Student: This site asks for two things at once. A binder has to cover oily side chains along several helices, and it also has to satisfy the acids and bases scattered among them. The target is Protein yciF, from Gammaproteobacteria.
Target sequence: MNMKSIEDVFIHLLSDTYSAEKQLTRGLAKLARAASSEKLSAAFNAHLEETQGQIERIDQIIEQESNLKIKRMKCVAMEGLIEEANEVVESTEKK
Starting binder, 64 residues: MKKEFEELFESLMEKDERYASFITEELKKEEDPDFIELLKILRKALNVAYKIAEAAKDVLKELN

Modelled complex:
């Protein structure tokens, strides 16, 4: 594998990581609001805050490294999981 | 840059693993089937995030 190819793989994986974490925060926000207990809601919110901090850390690294061209992408596996969670939340809210 | 990314991926993996373990313990106590389903979905999501960060970390080691 040549150097250019491995760098492309890294950029793809970094972009995928970034997208997956952003998708996760959106799911966690909904779960925190839907949680049945204060303990569970607090855990989801703590998770959300920690994940947002990591996203900000990625943002800072991207800003510092002008040669990094993060791809605009959607993590397909995460999208499917978040959609499943949304469906469960919607069904419980209607009850 | 390489050190910053390595620390980032390690921190992401540690977070994902820690919350996945939390969910596993909550599943032992949870009785509401809807919340059981939500917890299982979230754990799967954390496993996905962990695997992607792990792959990125592994590839980072091969960069010069």
């Amino acid at each position: 594998m040549n150097m250019k190819s491995i760098e492309d793989v890294f950029i793809h994986l970094l972009s995928d990581t970034y997208s997956a974490e952003k998708q996760l925060t959106r799911g966690l926000a909904k779960l925190a609001r839907a949680a049945s207990s204060e303990k569970l809601s607090a855990a989801f919110n703590a998770h959300l805050e920690e994940t947002q901090g990591q996203i900000e850390r990625i943002d800072q690294i991207i800003e510092q490294e002008s040669n990094l061209k993060i791809k605009r992408m959607k993590c397909v596996a995460m999208e499917g999981l978040i959609e499943e969670a949304n469906e469960v939340v919607e069904s419980t809210e209607k009850k | 840059m390489k050190k910053e990314f390595e620390e980032l991926f390690e921190s992401l993996m540690e977070k994902d693993e820690r919350y996945a373990s939390f969910i596993t313990e909550e599943l032992k106590k949870e009785e509401d089937p809807d919340f059981i389903e939500l917890l299982k979905i979230l754990r799967k999501a954390l496993n996905v995030a962990y695997k992607i960060a792990e792959a990125a970390k592994d590839v980072l080691k091969e960069l010069n």
How does the starting binder sit on it?

Tutor: It uses two helices. On the first, F5 and F9 cover target F10 and L14, while K15 and R18 pair with target E21 and E50. On the second, L38, I41, L42 and V59 lie against oily target residues. Everything here, structures and outcomes alike, is computed from a model's view of the interface; nothing has been measured. The starting design is our first parent.

Student: Round one makes two changes: F to K at position 9 and V to Y at position 48. What is at stake?

Tutor: F9 packs against target F10 and L14, and V48 against target A77 and M78. Together the changes are expected to hurt badly, so the parent stays. K9 now hydrogen-bonds to target T17, and Y48 touches target C75 and A77. A likely reason is that a charged lysine is a poor substitute for an oily ring beside F10 and L14.

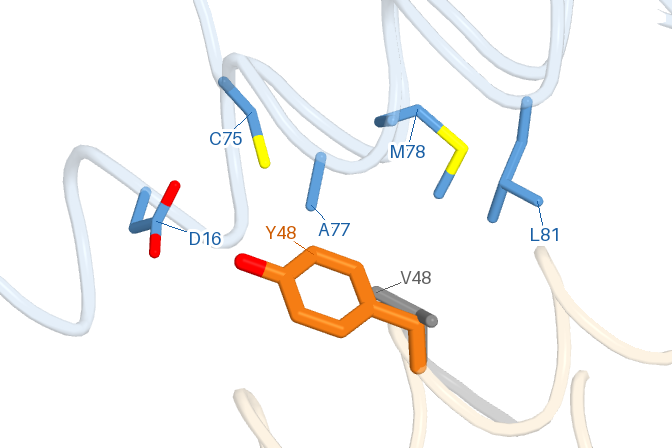
Close-up of V to Y at position 48, with the old side chain gray, the new one orange, and target residues including C75, A77 and M78 blue. Here and below, any dashes link polar atoms that lie close in one sampled model; the discussion ignores those that don't recur across predictions.

Student: Next, E to S at position 4 and L to R at position 8?

Tutor: E4 makes only slight contact with target R57, I61 and Q64, while L8 packs on target R57 and I58. Predicted affinity falls steeply, and the parent is kept. The model settles on no reliable placement for this variant, so there are no new contacts to read. One plausible problem is that R8 brings a positive charge towards target R57, which is also positive.

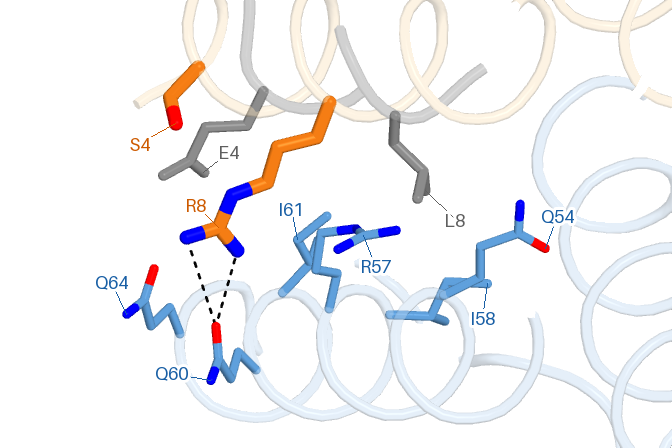
Close-up of L to R at position 8 and E to S at position 4, near target R57, I58 and I61.

Student: Round three is gentler on paper: E to D at position 37 and L to F at position 38.

Tutor: E37 lies against target V88, and L38 against target L31, A85, V88 and V89. Even so, the pair comes out far behind in the prediction, and the parent holds. Again no trustworthy pose emerges. F38 is still oily but bulkier, so size may be the trouble, though the shared change at 37 clouds that.

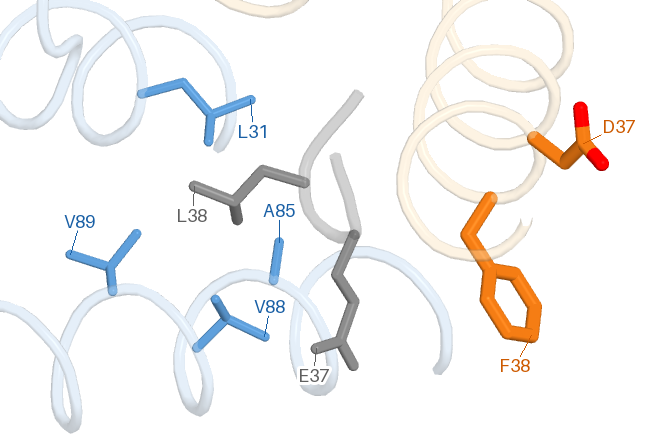
Close-up of L to F at position 38 and E to D at position 37, laid onto the earlier design's pose, near target L31, A85, V88 and V89.

Student: What about F to E at position 9 with S to M at position 11?

Tutor: F9 has its packing on target F10 and L14; S11 has a hydrogen bond to target Q54. The combination is predicted to be strongly deleterious, and the parent is unchanged. E9 only grazes target L14 and T17, whereas M11 gains packing on target Q54 and R57. An acid probably suits that oily spot poorly, as lysine seemed to.

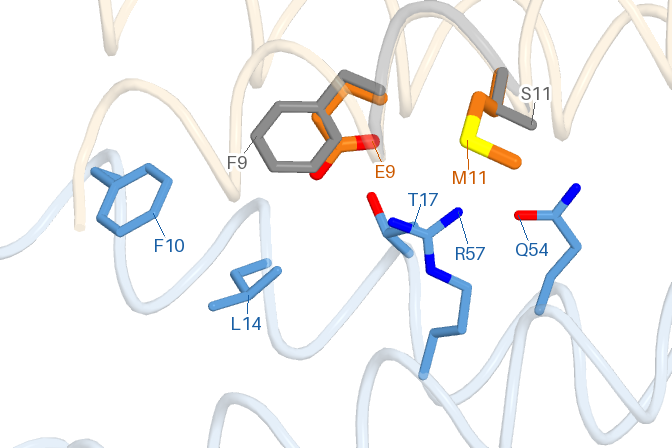
Close-up of F to E at position 9 and S to M at position 11, near target F10, L14, Q54 and R57.

Student: Round five has three changes: E to D at position 37, A to P at position 45, and V to I at position 59.

Tutor: E37 touches target V88, A45 touches target M78, and V59 packs on target I6, V9, F10 and L13. Predicted affinity drops by a large margin, so the parent remains. The model gives no dependable pose. Proline tends to break helices, and position 45 is inside one, so it is a reasonable suspect, but the three were never separated.

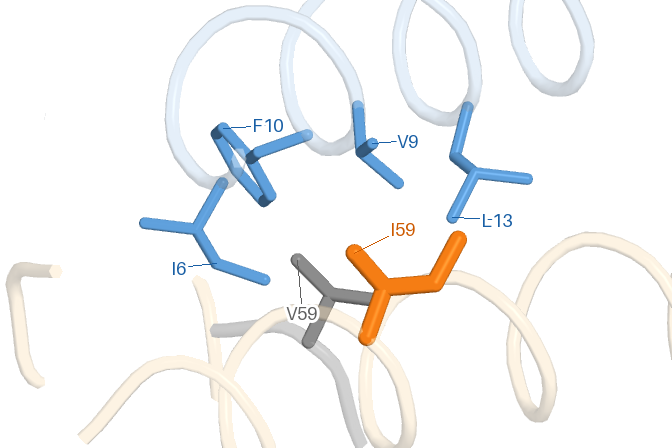
Close-up of V to I at position 59, laid onto the earlier design's pose, near target I6, V9, F10 and L13.

Student: Then F to L at position 9 and Y to R at position 19?

Tutor: Besides F9's packing, this affects Y19, which packs on target H47 and hydrogen-bonds to its backbone and to E50. The pair is expected to hurt, though less drastically, and the parent stands. R19 still packs on H47, and adds a salt bridge with E50 and a hydrogen bond to T51. But L9 has only light contact, and K15 loses its salt bridge with target E21. Losing two aromatic rings may outweigh the new charge pairing.

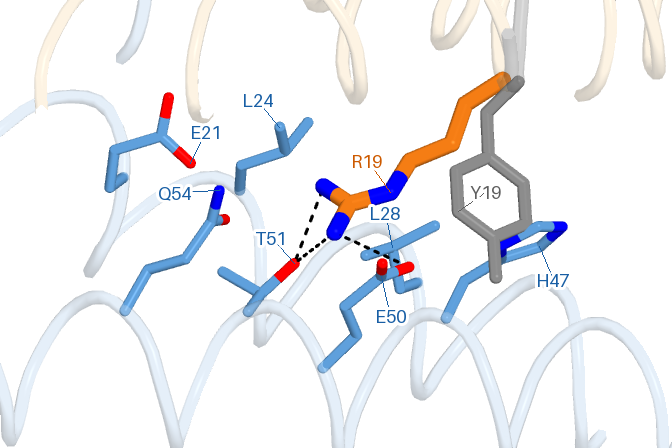
Close-up of Y to R at position 19, near target E21, H47, E50 and T51.

Student: Now L to A at position 8 and K to R at position 44.

Tutor: L8 packs on target R57 and I58, and K44 on target L81. This pair is expected to help, so it becomes the new parent. A8 makes only faint contact with target I58 and I61, while R44 keeps L81 and forms a salt bridge with target E84. That opposite-charge pairing may be what helps, though the two changes were tested only together.

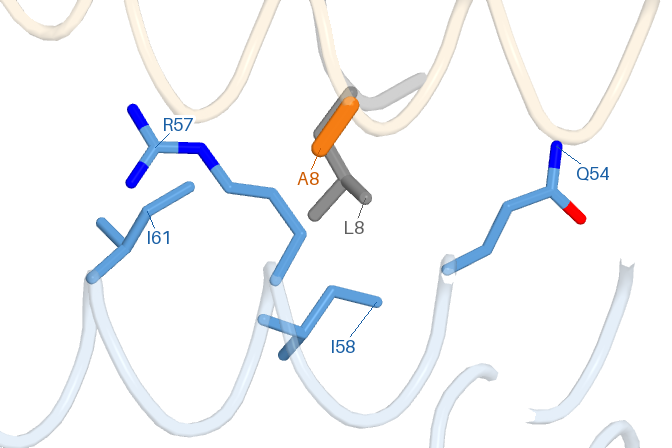
Close-up of L to A at position 8, near target R57, I58 and I61.

Student: On that new parent, L to M at position 12, F to L at position 22, and E to L at position 26?

Tutor: L12 packs on target E21 and Q54, F22 on target L40 and A43, and E26 pairs with target K39 and touches L40. The trio comes out behind in the prediction; the parent carries on. M12 adds contact with target I58, but L22 and L26 barely reach their neighbors. Losing the charge pair with K39 is one likely cost.

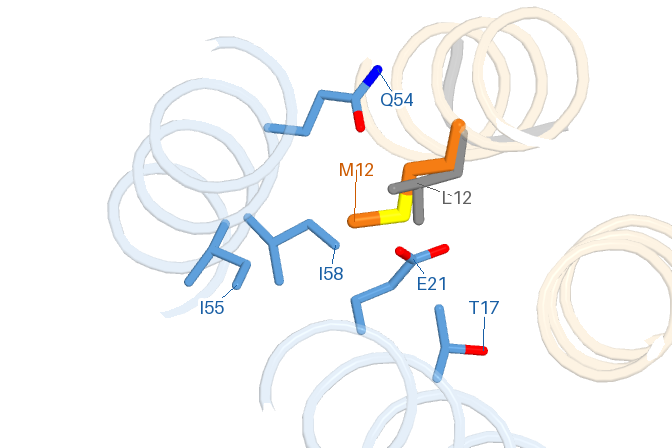
Close-up of L to M at position 12, near target E21, Q54 and I58.

Student: Round nine is E to I at position 26 with A to V at position 45.

Tutor: E26 has that salt bridge with target K39, and A45 packs on target M78 and L81. Predicted affinity decreases greatly, and the parent is retained. I26 has no steady contact, V45 keeps only M78, and the whole binder shifts. An oily side chain cannot replace the charge pairing with K39, which may contribute.

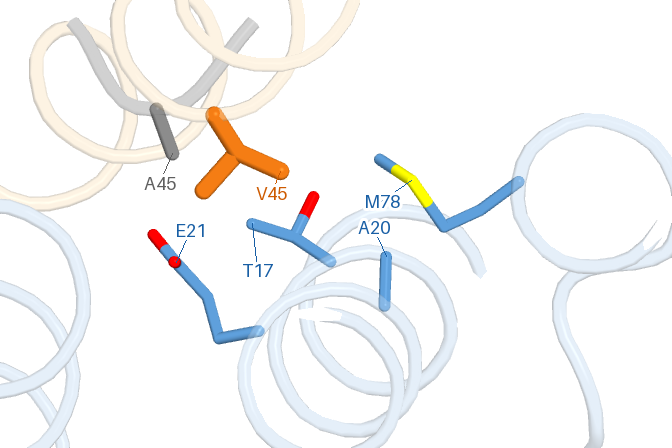
Close-up of A to V at position 45, with the old binder laid onto the new pose, near target T17, E21 and M78.

Student: F to Y at position 5, R to N at position 18, and E to M at position 37?

Tutor: F5 packs on target F10, L14, I61, I62 and L68; R18 has a salt bridge with target E50; E37 touches target V88. The prediction is strongly unfavorable, and the parent stays put. Y5 loses L14 and I62 but reaches E65, N18 has no steady contact, and M37 still meets V88. Asparagine has no charge to offer E50, a probable part of the loss.

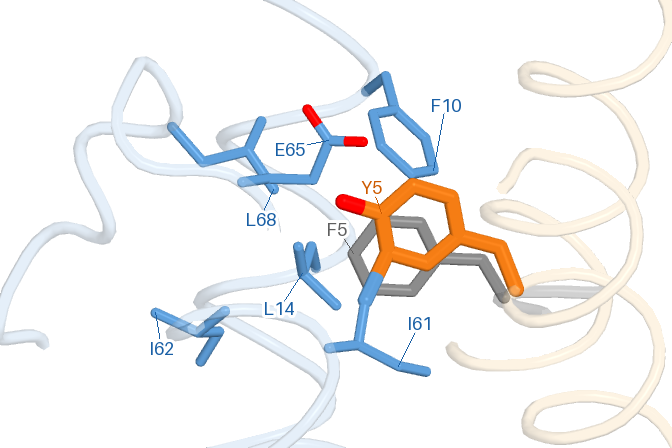
Close-up of F to Y at position 5, near target F10, L14, I61, I62, E65 and L68.

Student: Round eleven: K to H at position 2, L to H at position 12, and F to N at position 35.

Tutor: K2 has no steady contact, L12 packs on target E21 and Q54, and F35 on target A35, S36 and L40. Predicted affinity falls, so the parent survives. H12 actually gains hydrogen bonds to E21 and Q54, and N35 makes one to S36. What goes is F35's packing, and a small polar group probably covers that patch less well.

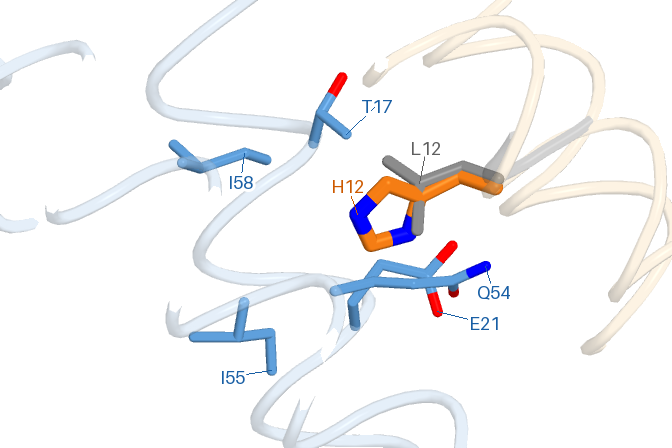
Close-up of L to H at position 12, near target E21, Q54 and I58.

Student: F to A at position 35, I to V at position 41, and A to V at position 56?

Tutor: F35 has the packing just described, I41 lies on target L81, E84 and A85, and A56 on target L13. The set is predicted to be highly deleterious; the parent does not change. V41 keeps all its contacts and V56 adds F10, but A35 on the binder touches nothing steadily. Alanine is probably too small to replace the ring.

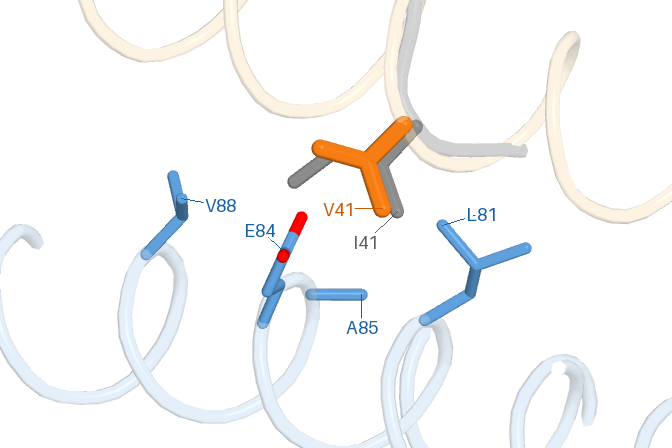
Close-up of I to V at position 41, near target L81, E84 and A85.

Student: Next come Y to W at position 19, L to I at position 38, and A to S at position 49.

Tutor: Y19 packs on target H47 and hydrogen-bonds to its backbone and to E50; L38 packs on L31, A85, V88 and V89; A49 lightly touches E21 and M78. Together they come out ahead in the prediction and form the new parent. W19 keeps the E50 bond and spreads over A43, A46 and H47, I38 keeps L31 and V88, and S49 hydrogen-bonds to E21. Tryptophan's larger ring may help, but no variant isolates it.

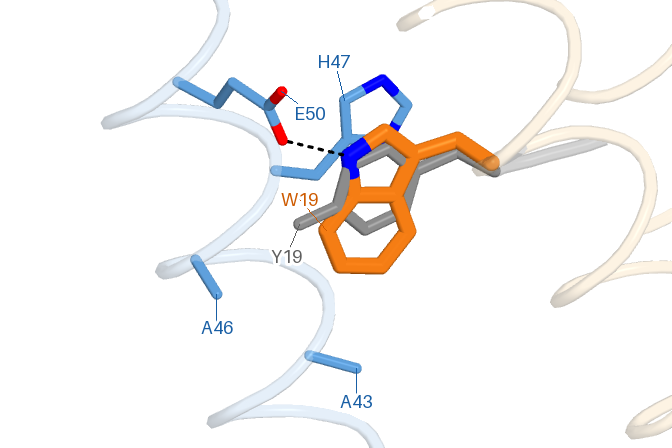
Close-up of Y to W at position 19, near target A43, A46, H47 and E50.

Student: From there, E to N at position 7 and E to S at position 30?

Tutor: E7 has a salt bridge with target R57, and E30 only brushes target L40. The pair is predicted to be neutral, and the parent is kept. N7 barely touches R57, and S30 has no steady contact. The salt bridge may therefore count for little, unless the other change offsets its loss.

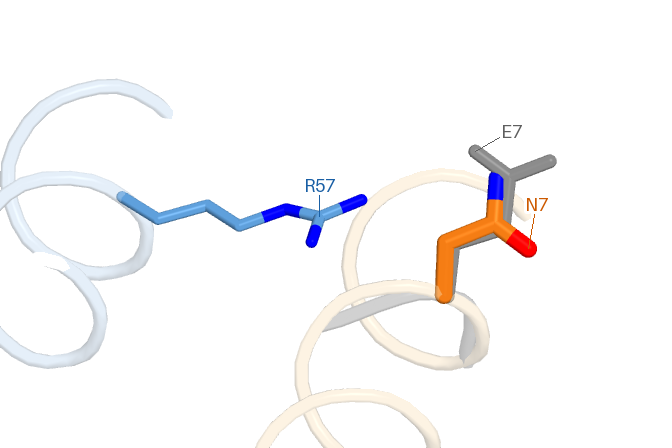
Close-up of E to N at position 7, near target R57.

Student: E to K at position 7, A to L at position 45, and L to F at position 60?

Tutor: E7 pairs with target R57, A45 packs on target M78 and L81, and L60 on target F10. Predicted affinity decreases, so the parent remains. L45 gains L24 and I82, and F60 still meets F10, so the contacts there don't explain the loss. K7 puts a positive charge near R57, a possible cause.

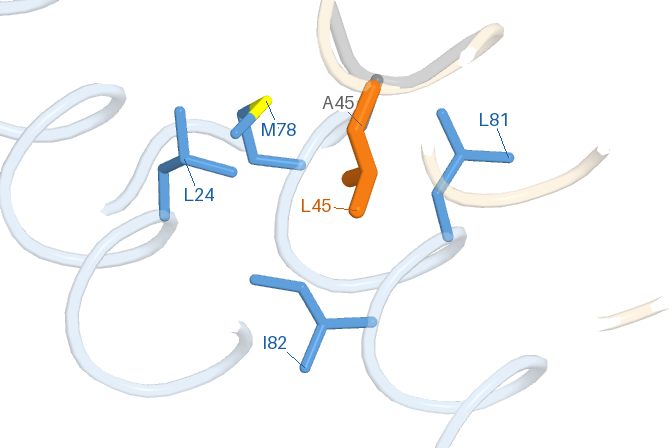
Close-up of A to L at position 45, near target L24, M78, L81 and I82.

Student: And E to A at position 37 with A to R at position 55?

Tutor: E37 packs on target V88, and A55 on target L13. The prediction hardly moves, and the parent stays. A37 just touches V88, while R55 still packs on L13. Since contact with L13 survives, the long arginine is apparently tolerated there.

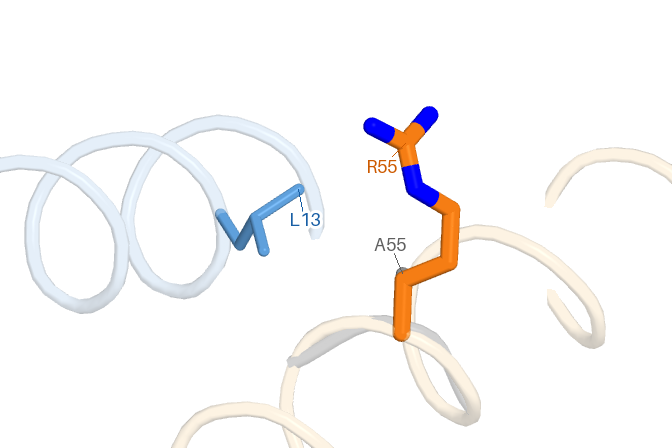
Close-up of A to R at position 55, near target L13.

Student: So which design ends up best?

Tutor: The parent from the round with W19, I38 and S49, which also carries A8 and R44. It is predicted to be far better than the starting design.
Final binder sequence: MKKEFEEAFESLMEKDERWASFITEELKKEEDPDFIEILKILRRALNVSYKIAEAAKDVLKELN

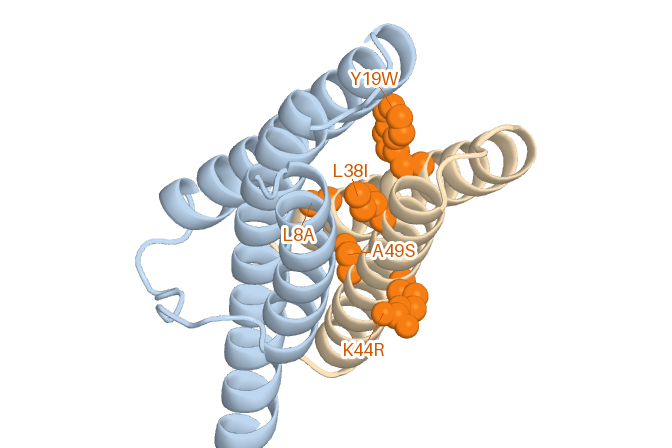
The whole final complex, with the target pale blue, the binder pale orange, and the side chains that differ from the start shown as orange spheres.

Student: What does this target want from a binder, then?

Tutor: The predictions favor an oily, aromatic side chain at position 9, against target F10 and L14: K, E and L there all fell behind, though always with a partner change. Position 35 also seems to want its ring, since N and A both lost in company. At 19, a ring that packs on H47 and bonds to E50 looks better than arginine, with W in the best design.

Position 38 suits a branched oily residue such as I or L; F did poorly, alongside another change. Position 45 is best left as alanine, as P, V and L all came in losing sets. Position 12 favors leucine over M or H, with the same caution.

For charge, the model favors positive side chains facing target acids: K15 to E21, R18 to E50, R44 to E84. E26 facing K39 is the reverse case, and both sets that removed it lost. Near target R57, avoid adding positive charge: R8 and K7 both appeared in losing sets, whereas A8 sits in the best design. Positions 37 and 55 look more forgiving, since A37 and R55 together changed little. Most of these lessons come from combined changes, so single-change tests would be the way to firm them up.